Side-chain replacements in a nanobody against a Biomphalaria C-type lectin domain

The starting design is a 122-residue nanobody (VHH) modeled against a C-type lectin domain-containing protein from Biomphalaria. It sits with its three CDR loops and part of its framework against an aromatic-rich helix and a neighboring strand of the target.

Target sequence, which may be one domain of the protein: MKMLLFLLPLTLSVVESSILDTTQLDRISFGSKTYLISKILVDNFQAAQQFCNNFGAYVAEVDTEGEFQFLQAFQRFYPELQNLYISGSDAASENTWVHQRTGAEVGFLRWTTGQPSNTWGNENCLELTLADASGMNDMKCVYPERPIRILCEKDASSNF

Starting nanobody sequence: EVQLVESGGGLVQPGGSLRLSCAASGFTLSSSDNAWYRQAPGKGRELVAGIITNGETVYADSVKGRFTISRDNAKNTLYLQMNSLRPEDTAVYYCAAILGLGGNPADFYTYWGQGTLVTVSS

Folding the sequences together gives this model.
Amino acid sequence: MKMLLFLLPLTLSVVESSILDTTQLDRISFGSKTYLISKILVDNFQAAQQFCNNFGAYVAEVDTEGEFQFLQAFQRFYPELQNLYISGSDAASENTWVHQRTGAEVGFLRWTTGQPSNTWGNENCLELTLADASGMNDMKCVYPERPIRILCEKDASSNF
Amino acid sequence: EVQLVESGGGLVQPGGSLRLSCAASGFTLSSSDNAWYRQAPGKGRELVAGIITNGETVYADSVKGRFTISRDNAKNTLYLQMNSLRPEDTAVYYCAAILGLGGNPADFYTYWGQGTLVTVSS
């Protein structure tokens, strides 16, 4: 049972997370995975993760070349999806990228030309981008000047 | 010259089926990413289904399980089989081909057909 409390004058993102607004998402599938793509923009990774968690999902963990190629092609079908948050951070140790949800090392990286730049220090996050050259790009984990969409992944089943 | 020509639209009752075709000329369709988009009255264009050069497909959630995109390389033709049609599927349907331009993977161009109207109504 979800509360509605509310009247709540503030958006408490955690409390409001029980109210699903499917107009904020597109869904696509690849293999057994379902991806959710936000129609909203967020300016930080924590908000991206909370958005995905509201739908029983998490920020997507791009694991393979095939998955990467599929997602890049999908971005071309929707030019407005040019930039998407994805899982990955080297905030704890420069140039050691881990998934924020699990702490596991990111096993697949495909950088755009000249990346990672490391211009923003040790709190870099990842985006999937078509800008300049397709691929993965390091970006600020909090970047109010450049909000972007979110790619979420939903566990198809714990019974793989 | 690159050309995409759609056909197969029309009036159909809810629950019915239509098959849309998009004949391509001036290029090899399977060398591009191909898609069907639709635009309902008063709405923006949305992706319905796509097929990428390696044959993988993607579907909008609203049509998954009801629509099937396919490509016949011998006929250089893209298809959309639409089953279990609903009034909300009423739209102009557009064929698109997305071609890369030279060596930059982010540099692509989309060719569009003229569209074919699908009306789902009793």

Numbering runs sequentially along each chain and follows no antibody scheme. Target F77, on the helix, lies at the center of the site, surrounded by nanobody D33 and A35 in CDR1, Y37 and L47 in the framework, I52 and V58 in CDR2, and I98 in CDR3. To one side, nanobody E56, V58, D61 and K64 meet the target strand from R27 to F30. To the other, CDR3 reaches target R76, L130 and D132.

All structures and binding effects here are computed predictions, not measurements. Each variant is made from, and compared with, the best design so far, called the parent.

What happens when CDR1 receives both D33Q and A35W?

Result: The pair is predicted to weaken binding. In the parent, both residues rest against target F77, whereas the variant has no reliable bound arrangement. Tryptophan may be too large for the space alanine occupies, but its effect cannot be separated from that of glutamine. The starting design remains the parent.

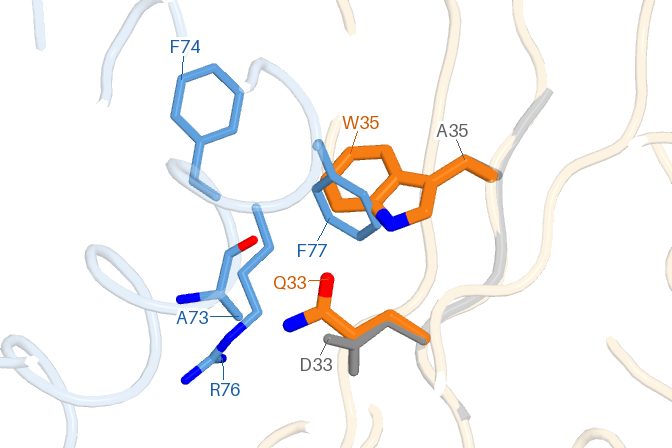
D33Q and A35W are overlaid on the parent's pose near target A73, F74, R76 and F77, with old side chains in gray, new ones in orange and target residues in blue. Each close-up shows one of several predicted models, with close polar atoms joined by dashes; a bond that most other predictions lack is treated as absent in the text.

How does the nanobody fare with D33Y in CDR1 and G50Y in CDR2?

Result: Predicted binding weakens, and neither replacement is kept. Nanobody D33 contacts target F77, while G50 only grazes it. Two tyrosines could crowd that ring, although the variant cannot be placed well enough to show this.

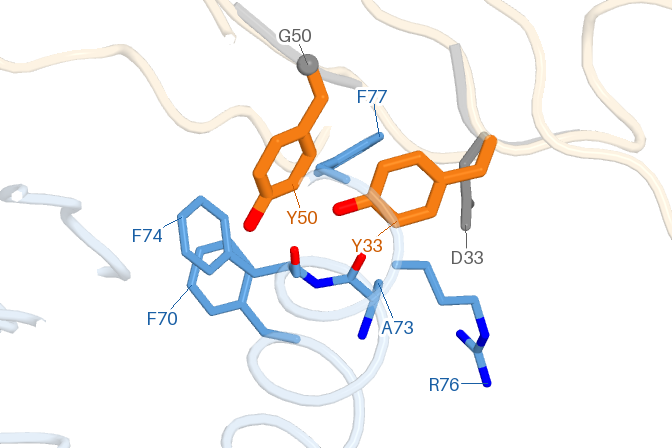
D33Y and G50Y are laid onto the parent's pose beside target F70, A73, F74, R76 and F77.

What does I98E do in CDR3?

Result: This replacement is predicted to weaken binding and is set aside. Nanobody I98 lies against target R76 and F77. Glutamate might seem a natural partner for arginine, yet no dependable complex emerges. The position probably needs nonpolar surface to cover the phenylalanine ring and the hydrocarbon part of the arginine.

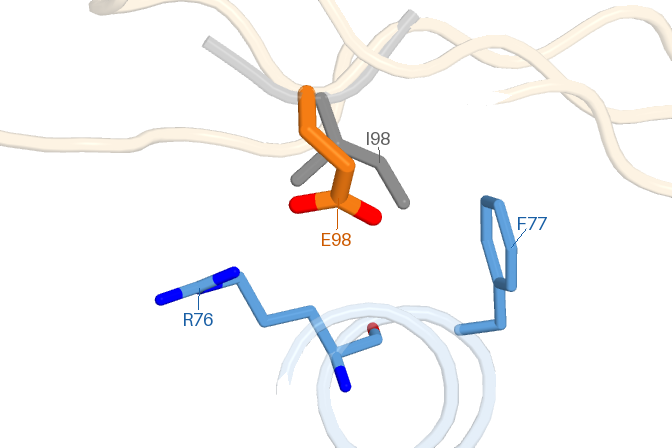
I98E is superimposed on the parent's pose next to target R76 and F77.

What follows from combining D33V in CDR1 with F108E in CDR3?

Result: Binding is expected to weaken, so the parent stands. Nanobody D33 touches target F77, and nanobody F108 leans on target R76 and L130. Where the new side chains would sit is uncertain. Putting a charge in place of a ring beside leucine is plausibly costly, but the valine may also contribute.

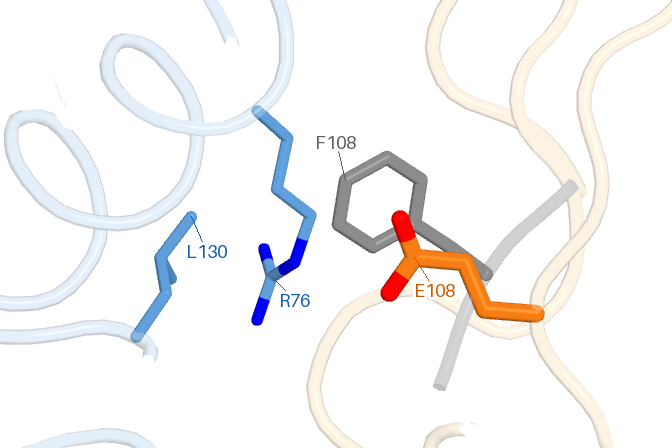
F108E is shown on the parent's pose with target R76 and L130.

How does D33L behave on its own?

Result: It is predicted to weaken binding and is not carried forward. Leucine looks like a better chemical match than aspartate for target F77, but the variant finds no convincing position on the target. The contacts do not explain why. Aspartate may help through its compact size or by supporting the shape of CDR1.

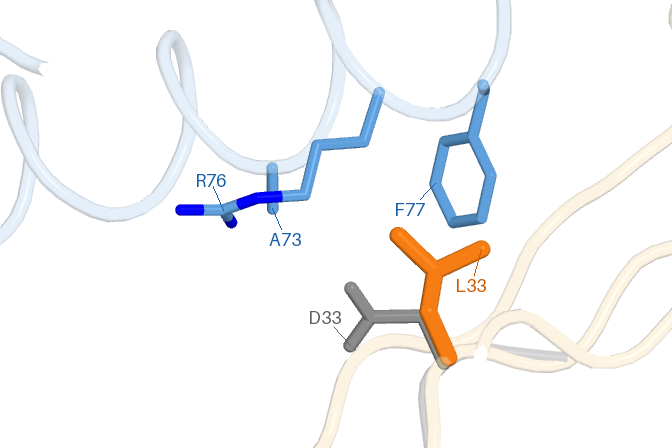
D33L is overlaid on the parent's pose near target A73, R76 and F77.

What is the effect of A35I in CDR1?

Result: The modeled binding weakens, and alanine stays. Its methyl group meets target F77 directly, and with isoleucine there the placement of the nanobody becomes uncertain. Together with the earlier variant containing A35W, this suggests that there is little spare room at nanobody position 35.

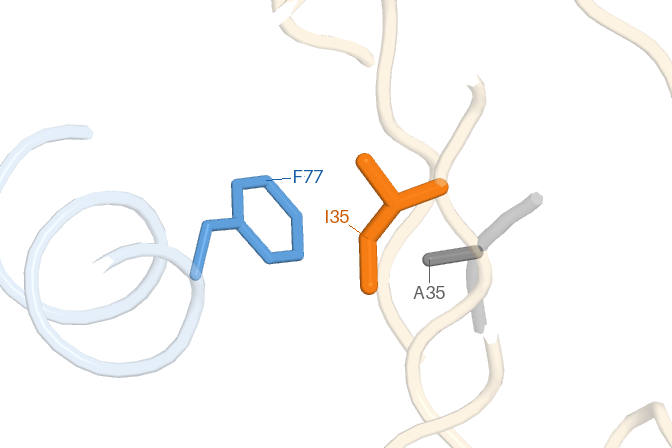
A35I is shown beside target F77.

What happens with V58F in CDR2?

Result: V58F is predicted to strengthen binding, and this variant becomes the parent. Valine touches target I28, F70 and F77. Phenylalanine keeps those partners and also reaches target F74, probably filling the hydrophobic hollow between strand and helix more completely. Elsewhere, nanobody L101 now meets target R76 and nanobody P105 meets target L130, while the backbone of nanobody L47 loses its hydrogen bond to target Y78.

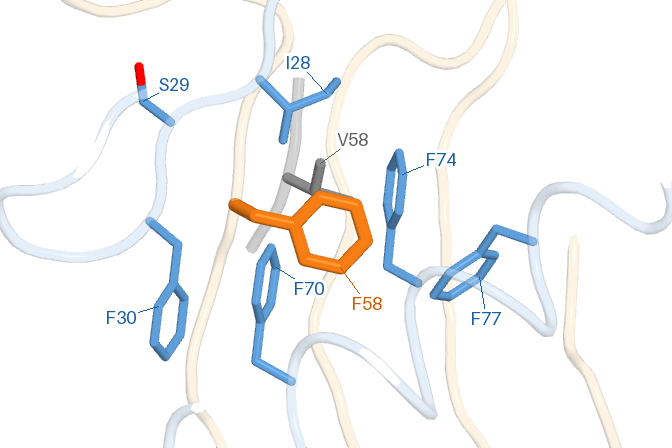
V58F is shown among target I28, S29, F30, F70, F74 and F77.

How does I52Y in CDR2 compare with this parent?

Result: It is predicted to weaken binding greatly, so isoleucine is retained. In the parent, nanobody I52 sits against target A73 on the face of the helix. The variant gives no trustworthy bound structure. A likely reason is that a long, rigid ring with a polar tip cannot fit so close to the helix.

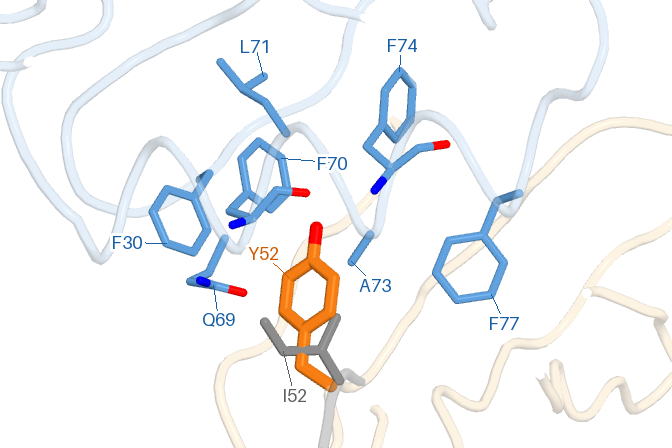
I52Y is laid onto the parent's pose near target F30, F70, A73, F74 and F77.

What does E56I do in the same loop?

Result: Predicted binding strengthens, and E56I joins V58F in the parent. Both the old and new side chains lie against target F30. Isoleucine presumably suits that ring better because it offers nonpolar surface without drawing a carboxylate away from water. The gain comes even though nanobody Y37 no longer packs against target F77.

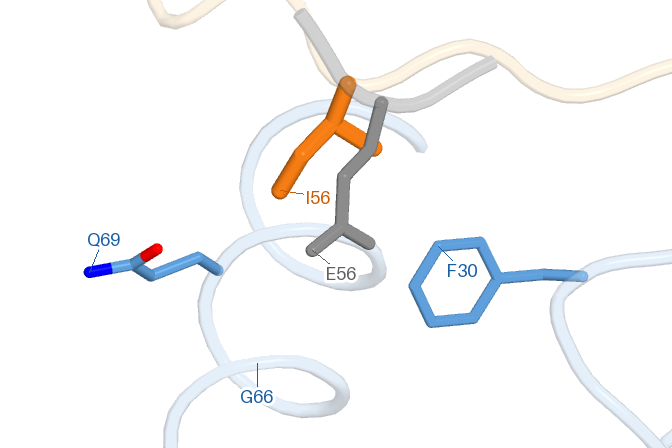
E56I is shown with target F30, G66 and Q69.

What comes of pairing I51R in CDR2 with I98T in CDR3?

Result: Binding is predicted to weaken sharply, and both replacements are dropped. Nanobody I51 only brushes target F77, whereas nanobody I98 covers target R76 and F77. The variant's own contacts cannot be assigned reliably. A smaller, more polar residue at 98 may lose useful packing, consistent with I98E, but arginine at 51 could also disturb CDR2.

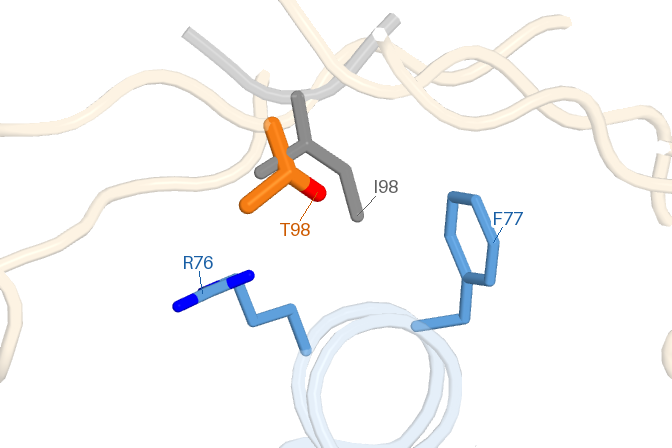
I98T is shown next to target R76 and F77.

How does the design respond to I56L in CDR2 together with F108Y in CDR3?

Result: The combination is predicted to strengthen binding greatly and becomes the parent. Nanobody L56 keeps the contact with target F30. Nanobody Y108 only skims target R76 and P79, where phenylalanine rested on target R76 and L130. Nanobody L47 gains contact with target F77, while nanobody Y37 loses its hydrogen bond to that residue's backbone and nanobody P105 leaves target L130. These shifts do not readily explain so large a gain, and neither replacement can be credited alone.

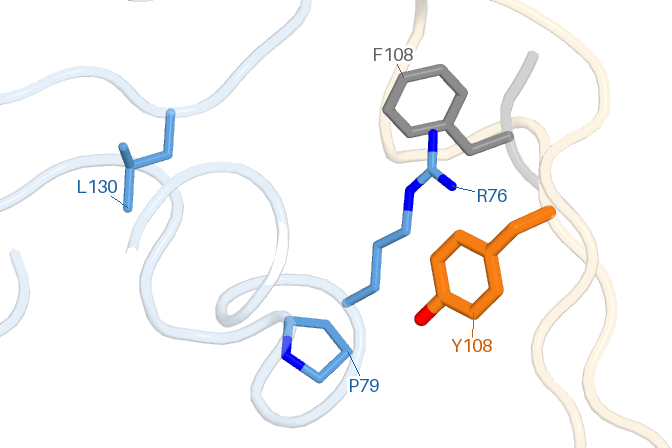
F108Y is shown with target R76, P79 and L130.

What happens when F58L in CDR2 accompanies P105L in CDR3?

Result: Computed binding weakens substantially, leaving the parent in place. Nanobody F58 by now spans target I28, F30, F70, F74 and F77, but leucine reaches only F70 and F77. The nanobody shifts, and its Y59 and D61 lose their backbone hydrogen bonds to target S29 and R27, respectively. Nanobody L105 has no consistent partner, whereas proline lightly touched target D132. Loss of the ring is a plausible cause, although removing proline may also matter.

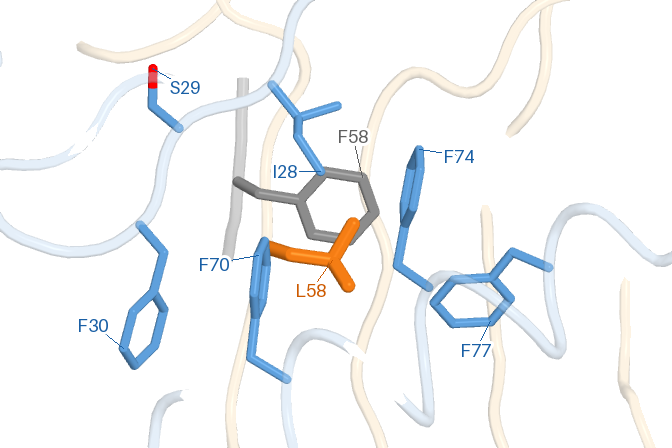
F58L is shown among target I28, S29, F30, F70, F74 and F77.

What is the effect of P105N alone?

Result: Predicted binding is essentially unchanged, and the parent keeps proline. Either residue makes only glancing contact with target D132. This part of CDR3 therefore seems to contribute little directly, and it does not appear to require proline's rigidity.

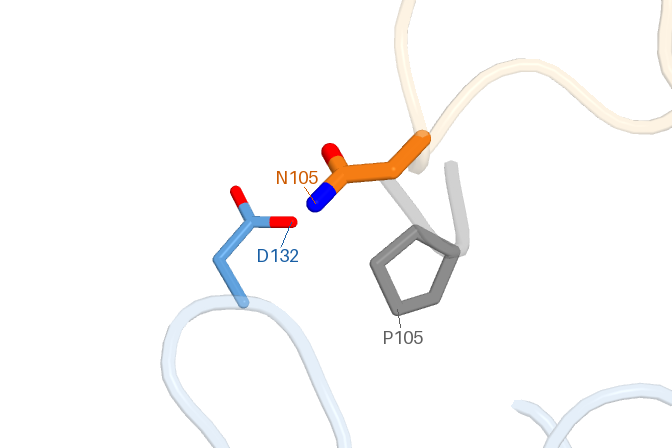
P105N is shown near target D132, with the parent laid onto the variant's pose.

How do D33M in CDR1 and G103V in CDR3 fare together?

Result: They are predicted to weaken binding markedly and are not kept. Methionine extends the contact at nanobody position 33 from target F77 to A73 and R76 as well, and nanobody Y37 regains its hydrogen bond to the target F77 backbone. Neither glycine nor valine at 103 holds a lasting contact. The added contacts do not account for the loss. Valine may restrict a loop shape that glycine allows, or losing aspartate may be costly, as with D33L.

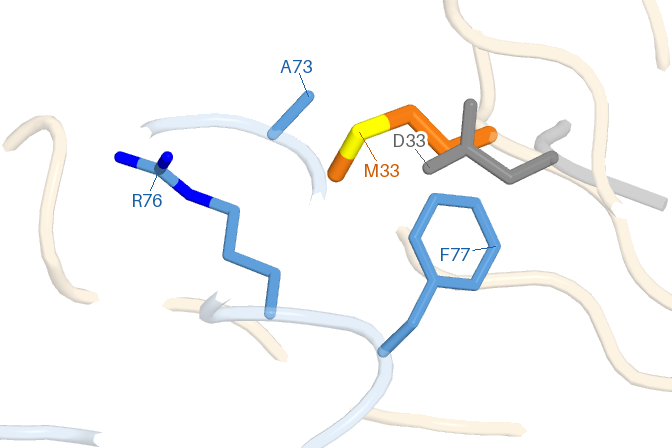
D33M is shown beside target A73, R76 and F77.

What follows from L56A in CDR2 combined with G102S in CDR3?

Result: This variant is expected to weaken binding, so the parent is retained. Alanine still touches target F30 but probably covers less of it than leucine does. Nanobody position 102 has no stable target contact before or after, though serine could alter the loop. The Y37 hydrogen bond from the nanobody to target F77 returns, and nanobody P105 and A106 meet target S134 and L130, respectively, without making up the difference.

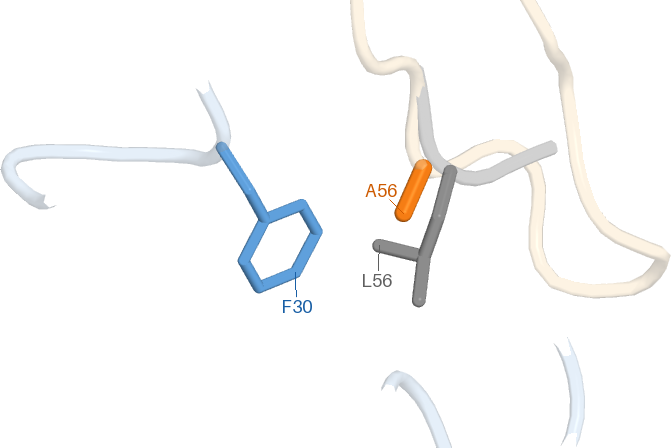
L56A is shown next to target F30.

The best design overall carries E56L, V58F and F108Y relative to the start, and is predicted to bind far more strongly, with a confidently modeled interface.

Final nanobody sequence: EVQLVESGGGLVQPGGSLRLSCAASGFTLSSSDNAWYRQAPGKGRELVAGIITNGLTFYADSVKGRFTISRDNAKNTLYLQMNSLRPEDTAVYYCAAILGLGGNPADYYTYWGQGTLVTVSS

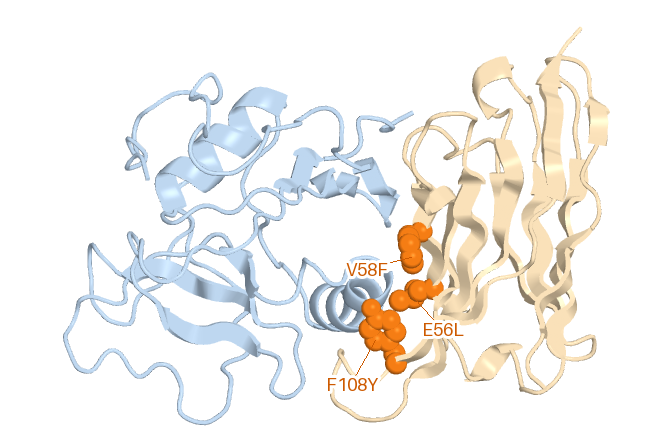
The whole final complex is shown with the target in pale blue, the nanobody in pale orange and the side chains that differ from the start as orange spheres.

The predictions favor a binder that fits closely around target F77 and covers the nonpolar surface between helix and strand. Nanobody position 58 does best with phenylalanine, which bridges the two. Position 56 favors a sizable aliphatic side chain against target F30, and the best design pairs leucine there with tyrosine at 108. Along the helix, the preferred nanobody residues are aspartate at 33, a small alanine at 35 and isoleucine at 52 and 98, with framework L47 against target F77 and Y78. At the strand, nanobody Y59 and D61 make backbone hydrogen bonds to target S29 and R27, and nanobody K64 rests on target S29.

The predictions argue against extra bulk at nanobody positions 35 and 52, a charged or polar residue at 98, and a hydrophobic replacement for D33. Smaller side chains at 56 and 58 also look unfavorable, though part of that evidence comes from paired replacements. Added contacts alone are a poor guide, since several variants gain a hydrogen bond or extra packing and are still predicted to weaken binding.